Researcher: The target is a flavin reductase family protein from Clostridia: MSFKEIPTKSLMFNPFSMIEDDWFLITAEYDGKTSTMTAASGALGHMFRKNVAYINIRPTRYTKSFVDQAGEFSLSFFKNTPENKKILGYLGNTSGRDENKIERCGLTLNKHDGIPYFEEAHTVFLCRNLYCSPYKETDFVNKQTESDYYPLKDYHDMYIADIFRTLVPA

The starting nanobody, numbered sequentially along its chain, is: QVQLQESGGGLVQPGGSLRLSCAASGTVYGLFDMGWYRQAPGKERELVASIEQENIIAYAESVEGRFTISRDNVKNTLYLQMNSLKPEDTAMYYCRDFWRGSWGQGTQVTVSS

In silico complex, binder last:
């Protein structure tokens, strides 16, 4: 399946349902190896005079080292169907330390600008890291939010990334 | 929607064991980030154990070494094995799905002194 680049601003979508309901795969390649993980948390917006993505990655995730070392990654969004959710469920629960999960999941890898993505996605963002910082206990203004999501102080690292290409099926 | 239902609570003597189960039903495509909380009378609800993607497990200090969290993604069930129970473990125990923000209704654990 071929993909075409479009202007990011030409997308017609609801980012809330796209993130919460469609979910996405964070995918990066480093040193000839590809890693991916399932996510349903983040944001899309405009900052630093760029179209940006915000994503959250816990330091314990295998894919984190790939995102950090490559400095680039893709976000692949999938239509909310039972079939896609089963695949995303498998990828989200299986550690990428077993490199077999991408081969076993039935998705097809492709590359654009040296960045891996999945052909079965309905939308792909190619991203470059701009900013990364761990959430900090002292920065939670609403303490209930911190206690709800980080009761064991296992904070995610938050990334802001430049969406420099937007790809959709041709 | 995912619905969570806890079971396995009851009355037990100090030093005893219980196994809690949390069954997830509805449109479930895997249990990602899950946890067990407890709430004793007059106290705030507290997380006692969590299991995340890639089987990353964490325990509250008060239960580490005595409690074991696990999950079965075929049955969509979360478990908490509680050994060496103490009177201070008496609480209502709740299952939580962090991914969707869902809570179960709770199961009572009472450890008689």
């Amino acid at each position: 399946m071929s993909f075409k680049e479009i202007p990011t601003k030409s997308l017609m979508f609801n980012p809330f349902s796209m993130i919460e309901d469609d979910w996405f795969l964070i995918t990066a390649e480093y040193d000839g190896k590809t890693s991916t993980m399932t996510a349903a948390s983040g944001a899309l917006g405009h900052m630093f005079r760029k179209n940006v993505a915000y994503i959250n990655i816990r330091p314990t995730r295998y894919t984190k080292s790939f995102v950090d070392q490559a400095g680039e990654f893709s976000l692949s969004f999938f239509k909310n169907t039972p079939e896609n959710k089963k695949i995303l469920g498998y990828l989200g629960n299986t550690s990428g330390r077993d490199e077999n999960k991408i081969e076993r999941c039935g998705l097809t890898l492709n590359k654009h600008d040296g960045i891996p993505y999945f052909e079965e996605a309905h939308t792909v963002f190619l991203c470059r890291n701009l900013y990364c910082s761990p959430y900090k206990e002292t920065d939670f203004v609403n303490k209930q939010t911190e206690s709800d999501y980080y009761p064991l102080k296992d904070y995610h690292d938050m990334y802001i990334a430049d969406i420099f290409r937007t790809l959709v099926p041709a | 929607q995912v619905q969570l239902q806890e079971s396995g609570g009851g009355l037990v003597q100090p030093g005893g064991s219980l196994r809690l189960s949390c069954a997830a039903s509805g449109t479930v495509y895997g249990l990602f980030d899950m946890g067990w909380y407890r709430q004793a009378p007059g106290k705030e609800r507290e997380l006692v154990a969590s299991i995340e993607q890639e089987n990353i497990i964490a325990y509250a200090e008060s239960v580490e070494g005595r409690f074991t969290i696990s999950r079965d993604n075929v049955k969509n069930t979360l478990y908490l094995q509680m050994n060496s129970l103490k009177p201070e473990d008496t609480a209502m125990y709740y299952c939580r799905d962090f991914w969707r923000g869902s809570w179960g209704q709770g199961t009572q654990v009472t450890v008689s002194s």

All structures and effects on binding here are computer predictions, not laboratory measurements.

What happens with threonine in place of the binder's Leu31, in CDR1, and methionine in place of Glu54, in CDR2?

Modeller: Predicted affinity is far lower, and no reliable pose emerges. Leu31 only grazes the target's Asn93, but Glu54 lies against target Arg61 and Ser95, hydrogen-bonds to the Tyr62 backbone and forms a salt bridge with Arg97. Methionine has no charge to offer that basic patch, a plausible cause.

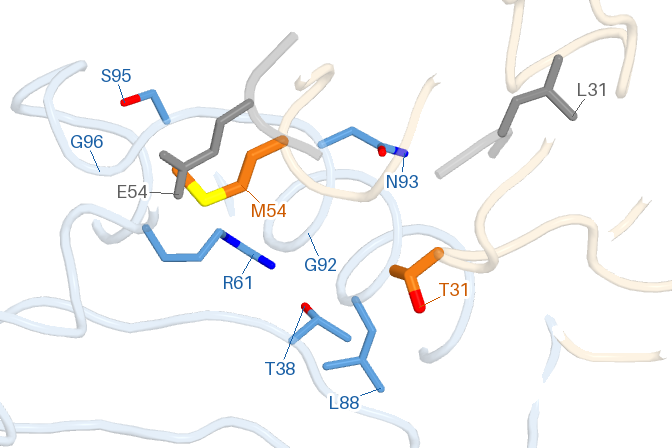
Methionine at 54 and threonine at 31 near target Arg61, Asn93 and Ser95, with old side chains gray, new ones orange and target residues blue. In every panel, a dashed line is a polar contact in that particular model; the text counts only contacts that most of the models share.

Researcher: And aspartate in place of Leu31, with leucine in place of Phe32?

Modeller: The calculation strongly disfavors this design, again without a dependable pose. Phe32 covers the target's Trp23, Gly89, Gly92 and Asn93. Leucine may fill that space poorly, or a charge next door may be unwelcome.

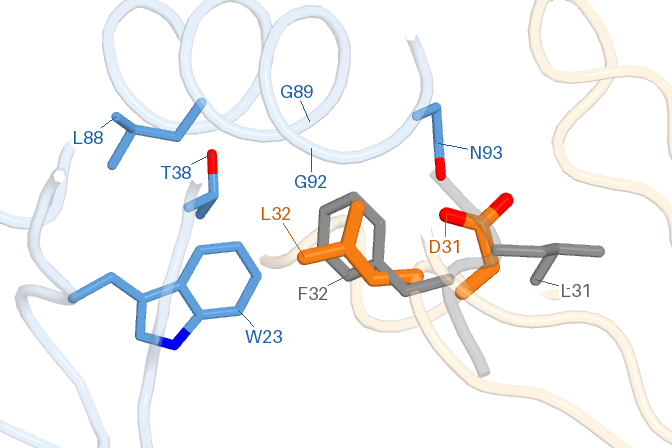
Leucine at 32 and aspartate at 31, with target Trp23, Gly89 and Asn93.

Researcher: What about threonine in place of Val28 and methionine in place of Phe32?

Modeller: This design is predicted to bind more tightly and becomes the reference. Thr28 rests on the target's Pro82, where valine has no steady partner. Met32 touches target Thr38 and Gly89, while the binder's Tyr29 shifts from Pro82 to Trp23. Flexible methionine may let CDR1 settle better, though either edit could be responsible.

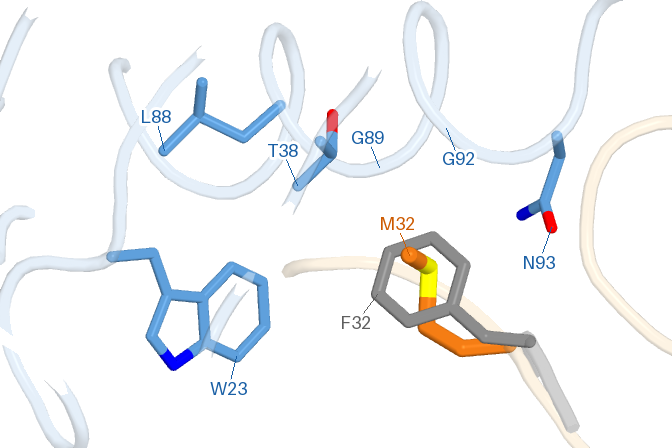
Methionine at 32, with target Trp23, Thr38 and Gly89.

Researcher: How does tyrosine in place of Leu31 fare, with asparagine in place of Glu52, in CDR2?

Modeller: It is far inferior by the score and cannot be placed with confidence. In the reference, Leu31's backbone hydrogen-bonds to the target's Asn93, and Glu52 pairs with target Arg58 and Arg61. Neutral asparagine cannot form those salt bridges, and tyrosine may disturb the loop.

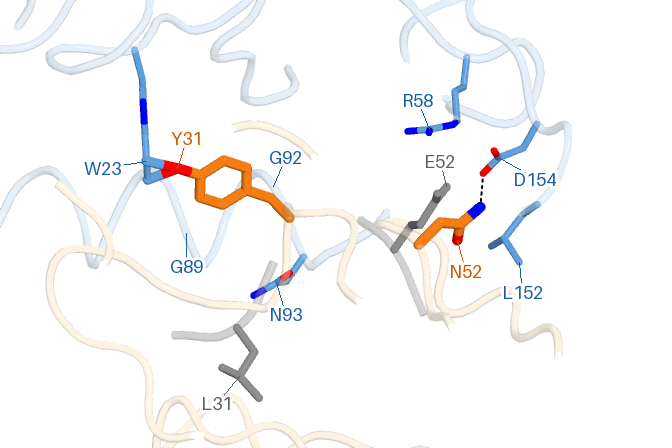
Asparagine at 52 and tyrosine at 31, with target Arg58, Asn93 and Asp154.

Researcher: Suppose we put histidine in place of Met32 and aspartate in place of Glu54?

Modeller: Predicted affinity drops sharply, leaving no trustworthy pose. Aspartate keeps the charge but is one carbon shorter, so it may not reach the target's Arg97 and Tyr62. Histidine also brings a polar ring to methionine's spot beside target Gly89.

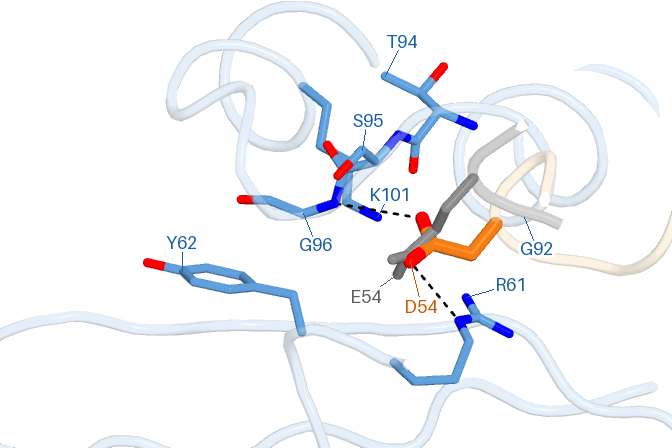
Aspartate at 54, with target Arg61, Tyr62 and Ser95.

Researcher: And glycine in place of Gln53, with phenylalanine in place of Ile56, both in CDR2?

Modeller: The design is predicted to bind much more weakly. Gln53 hydrogen-bonds to the target's Thr38 backbone and lies on Gly92, whereas glycine hardly makes contact. Phe56 keeps isoleucine's contact with target Thr60 and adds Asp154, but the binder's Glu52 and Glu54 lose interactions with Arg61. The loop probably sits less well.

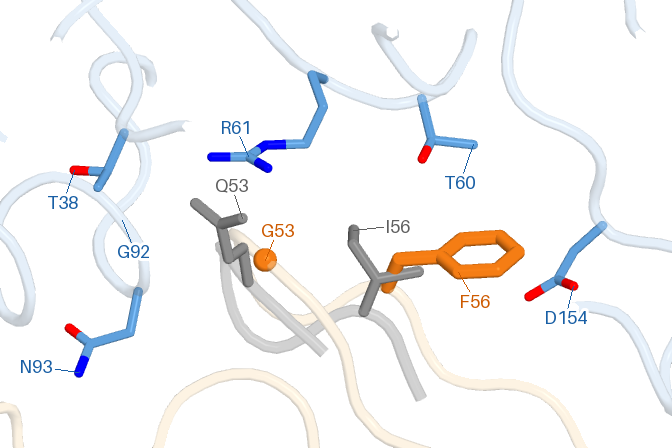
Glycine at 53 and phenylalanine at 56, with target Thr38, Thr60 and Arg61.

Researcher: What of glutamate in place of Ser50, in CDR2, and leucine in place of Gln53?

Modeller: The calculation favors this pair, making it the new reference. Leu53 gives up glutamine's hydrogen bond but lies across the target's Gly92 and Asn93, where glycine's exposed backbone may suit a nonpolar side chain. Glu50 meets target Leu152 more fully than serine does, though it brings a like charge near Asp154.

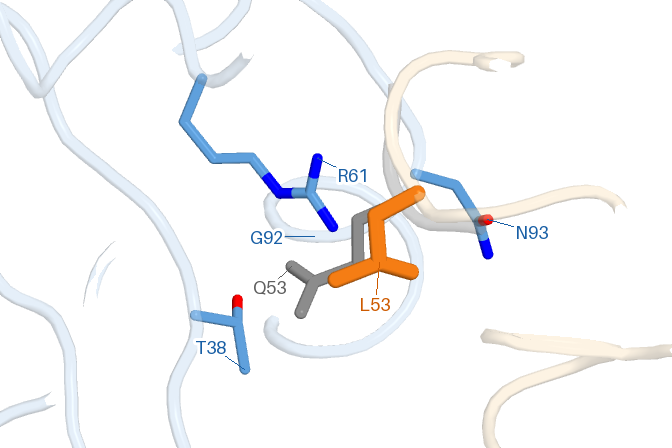
Leucine at 53, with target Gly92 and Asn93.

Researcher: How about glutamine in place of Glu52 and serine in place of Ala58, also in CDR2?

Modeller: Predicted affinity is about the same, so the reference stays. Gln52 loses the salt bridges to the target's Arg58 and Arg61, but replaces repulsion from Asp154 with a hydrogen bond, and these effects may cancel. Serine, like alanine, just brushes target Leu152.

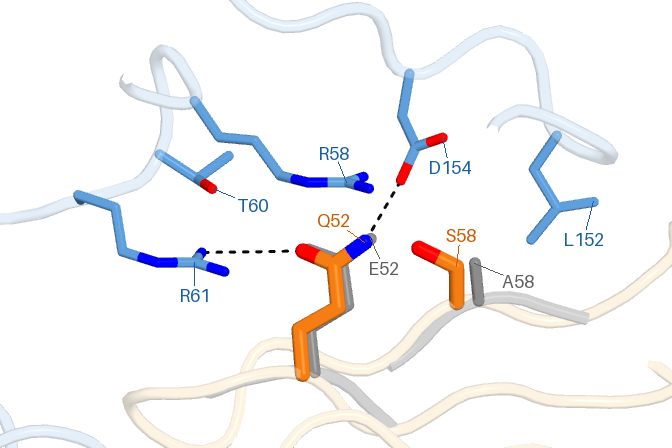
Glutamine at 52 and serine at 58, with target Arg58, Leu152 and Asp154.

Researcher: And those same two edits, plus glutamate in place of Asp33, in CDR1, and serine in place of Glu50?

Modeller: This combination is superior by the score and becomes the reference. Asp33 only skims the target's Arg61, while the longer Glu33 forms a salt bridge with Arg58. The binder's Glu54 adds one with Arg61, and Ser58 now rests on target Leu152. Both arginines thus have partners without acids at 50 and 52 crowding target Asp154, which may explain the gain.

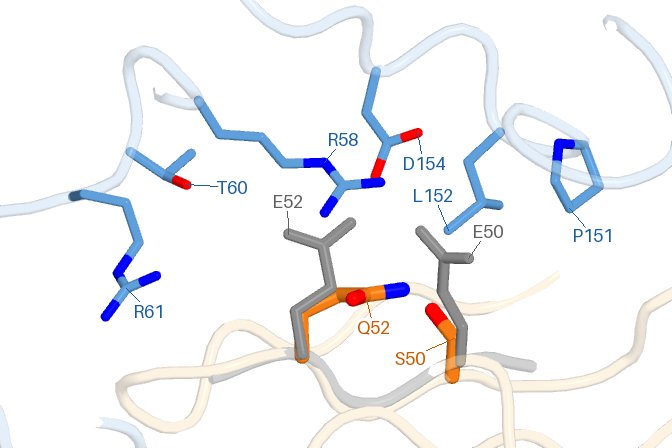
Glutamine at 52 and serine at 50, with target Arg58, Leu152 and Asp154.

Researcher: What comes of aspartate in place of Thr28 and alanine in place of Tyr29?

Modeller: The calculation finds little difference, and the reference holds. Asp28 still touches the target's Pro82, and Ala29 still meets Trp23 and Lys85, suggesting that the tyrosine ring is dispensable here.

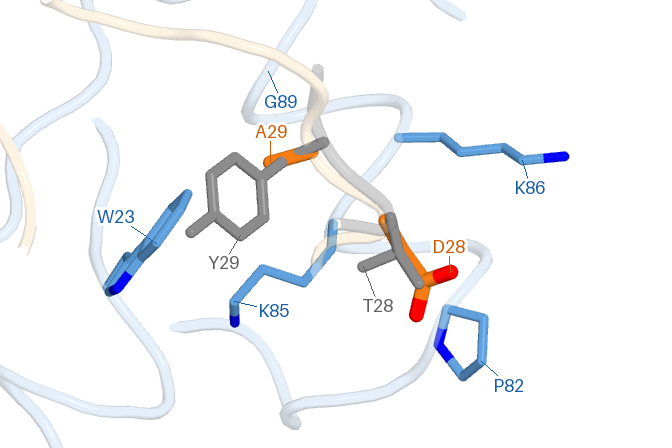
Alanine at 29 and aspartate at 28, with target Trp23, Pro82 and Lys85.

Researcher: And tyrosine in place of Met32, with methionine in place of Phe98, in CDR3?

Modeller: Predicted affinity is much lower. Tyr32 keeps the contact with the target's Gly89, adds Trp23 and hydrogen-bonds to the Lys85 backbone. However, Met98 largely loses phenylalanine's contact with target Pro151, and the binder's Leu53 and Glu54 lose contacts with Asn93. Aromatic rings stack well on proline, so that loss may matter, as may extra bulk at 32.

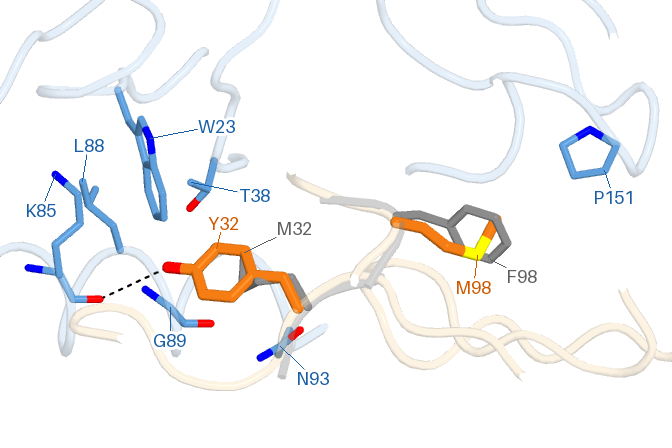
Tyrosine at 32 and methionine at 98, with target Trp23, Lys85 and Pro151.

Researcher: What about isoleucine in place of each of Thr28, Tyr29 and Leu31, and leucine in place of Glu54?

Modeller: The design is heavily disfavored by the calculation, with no convincing pose. Leucine cannot reproduce Glu54's salt bridges to the target's Arg61 and Arg97, or its side-chain hydrogen bonds. Three beta-branched residues may also reshape CDR1 where it meets target Pro82, Trp23 and Asn93.

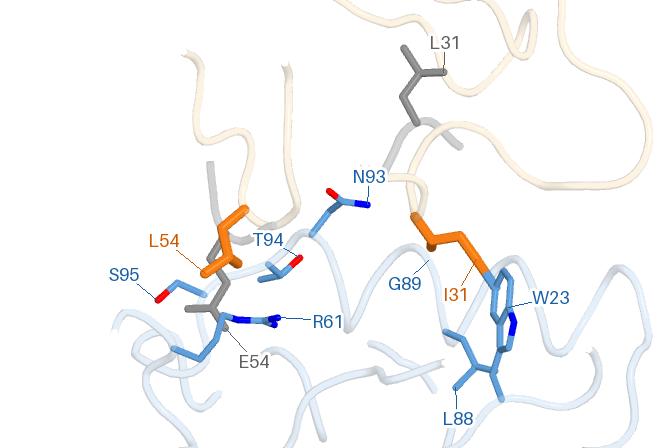
Leucine at 54 and isoleucine at 31, with target Arg61, Asn93 and Ser95.

Researcher: Take isoleucine in place of Thr28, phenylalanine in place of Met32, glutamate in place of Gln52 and methionine in place of Leu53. What then?

Modeller: It is predicted to bind far more weakly. Ile28 lets go of the target's Pro82, and Met53 loses Asn93. Phe32 reaches target Trp23 as the binder's Tyr29 leaves it. Glu52 pairs with target Arg58 but restores the like charge beside Asp154. No single edit can be blamed.

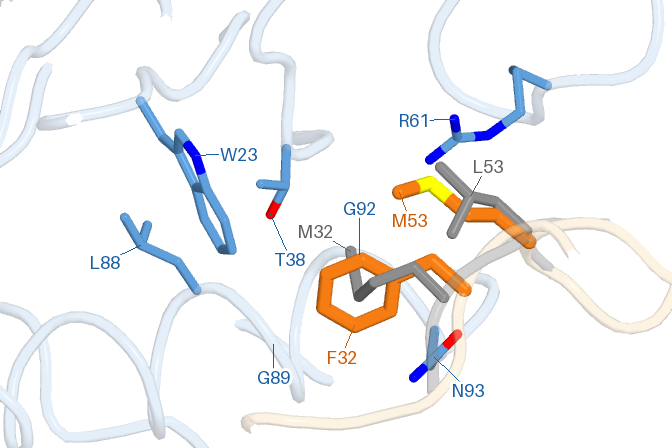
Methionine at 53 and phenylalanine at 32, with target Trp23, Arg61 and Asn93.

Researcher: And proline in place of Tyr29, with glycine in place of Arg96, in CDR3?

Modeller: That is inferior by the score. Pro29 retains the target's Trp23 and Lys85 and adds Gly89, while Gly96 loses arginine's hydrogen bond to the Asp148 backbone. That bond also vanishes in the Ala29 design at no clear cost, so altered loop shape may matter more.

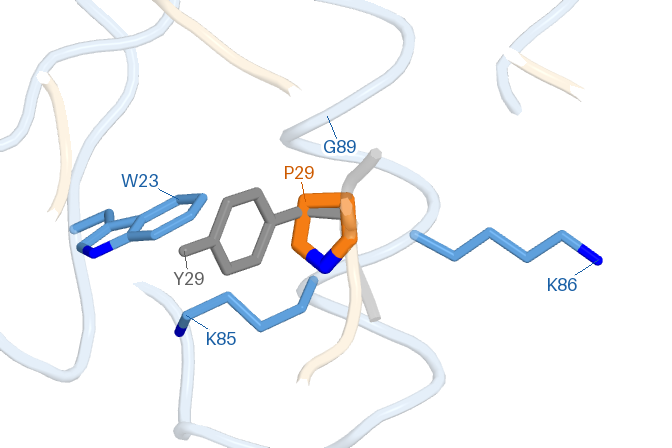
Proline at 29, with target Trp23, Lys85 and Gly89.

Researcher: How do phenylalanine in place of Met32 and aspartate in place of Glu33 compare?

Modeller: Predicted affinity is lower. Phe32 spreads beyond the target's Gly89 to Trp23, Thr38, Gly92 and Asn93, and Asp33 pairs with both Arg58 and Arg61. The binder's Glu54 loses a backbone hydrogen bond to Asn93, but the contacts do not readily explain the decline.

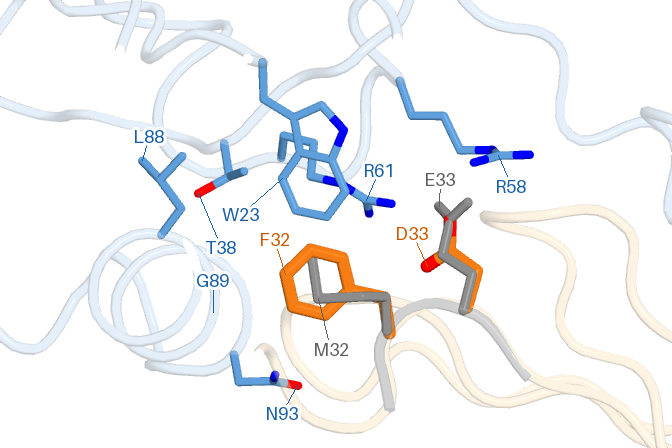
Phenylalanine at 32 and aspartate at 33, with target Trp23, Arg58 and Arg61.

Researcher: Which design is best overall?

Modeller: The one carrying Thr28, Met32, Glu33, Gln52, Leu53 and Ser58, with Ser50 restored. Its predicted affinity is far higher than the starting nanobody's, and its modelled interface is confident: QVQLQESGGGLVQPGGSLRLSCAASGTTYGLMEMGWYRQAPGKERELVASIQLENIISYAESVEGRFTISRDNVKNTLYLQMNSLKPEDTAMYYCRDFWRGSWGQGTQVTVSS

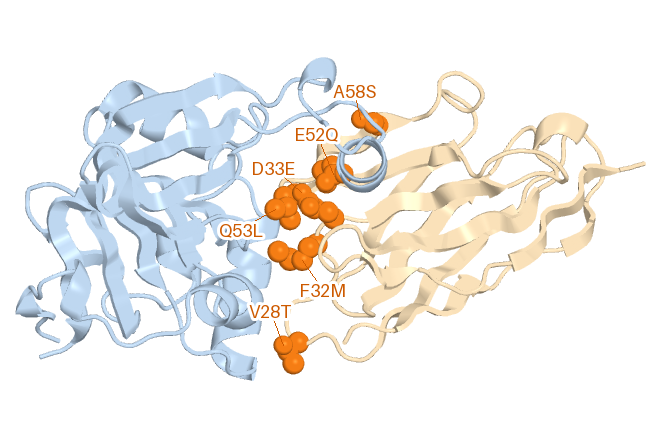
The final complex, with the target pale blue, the binder pale orange and side chains that differ from the start as orange spheres.

Researcher: So what does this target want from a binder?

Modeller: The predictions favor long acidic side chains at binder positions 33 and 54, facing the target's Arg58, Arg61 and Arg97, with neutral residues at 50 and 52 near Asp154. They favor methionine at 32 on target Gly89 and leucine at 53 across Gly92 and Asn93. The binder's Leu47 and Phe98 cover target Pro151, and Arg100 pairs with Glu20. Its Trp99 lies on target Trp23 throughout the described poses, though it is never varied. Positions 28 and 29 tolerate some change.

The calculation disfavors designs that replace Leu31 or Glu54, introduce glycine at 53 or 96, or put a ring back at 32. Because edits always come in groups, these preferences remain inferences.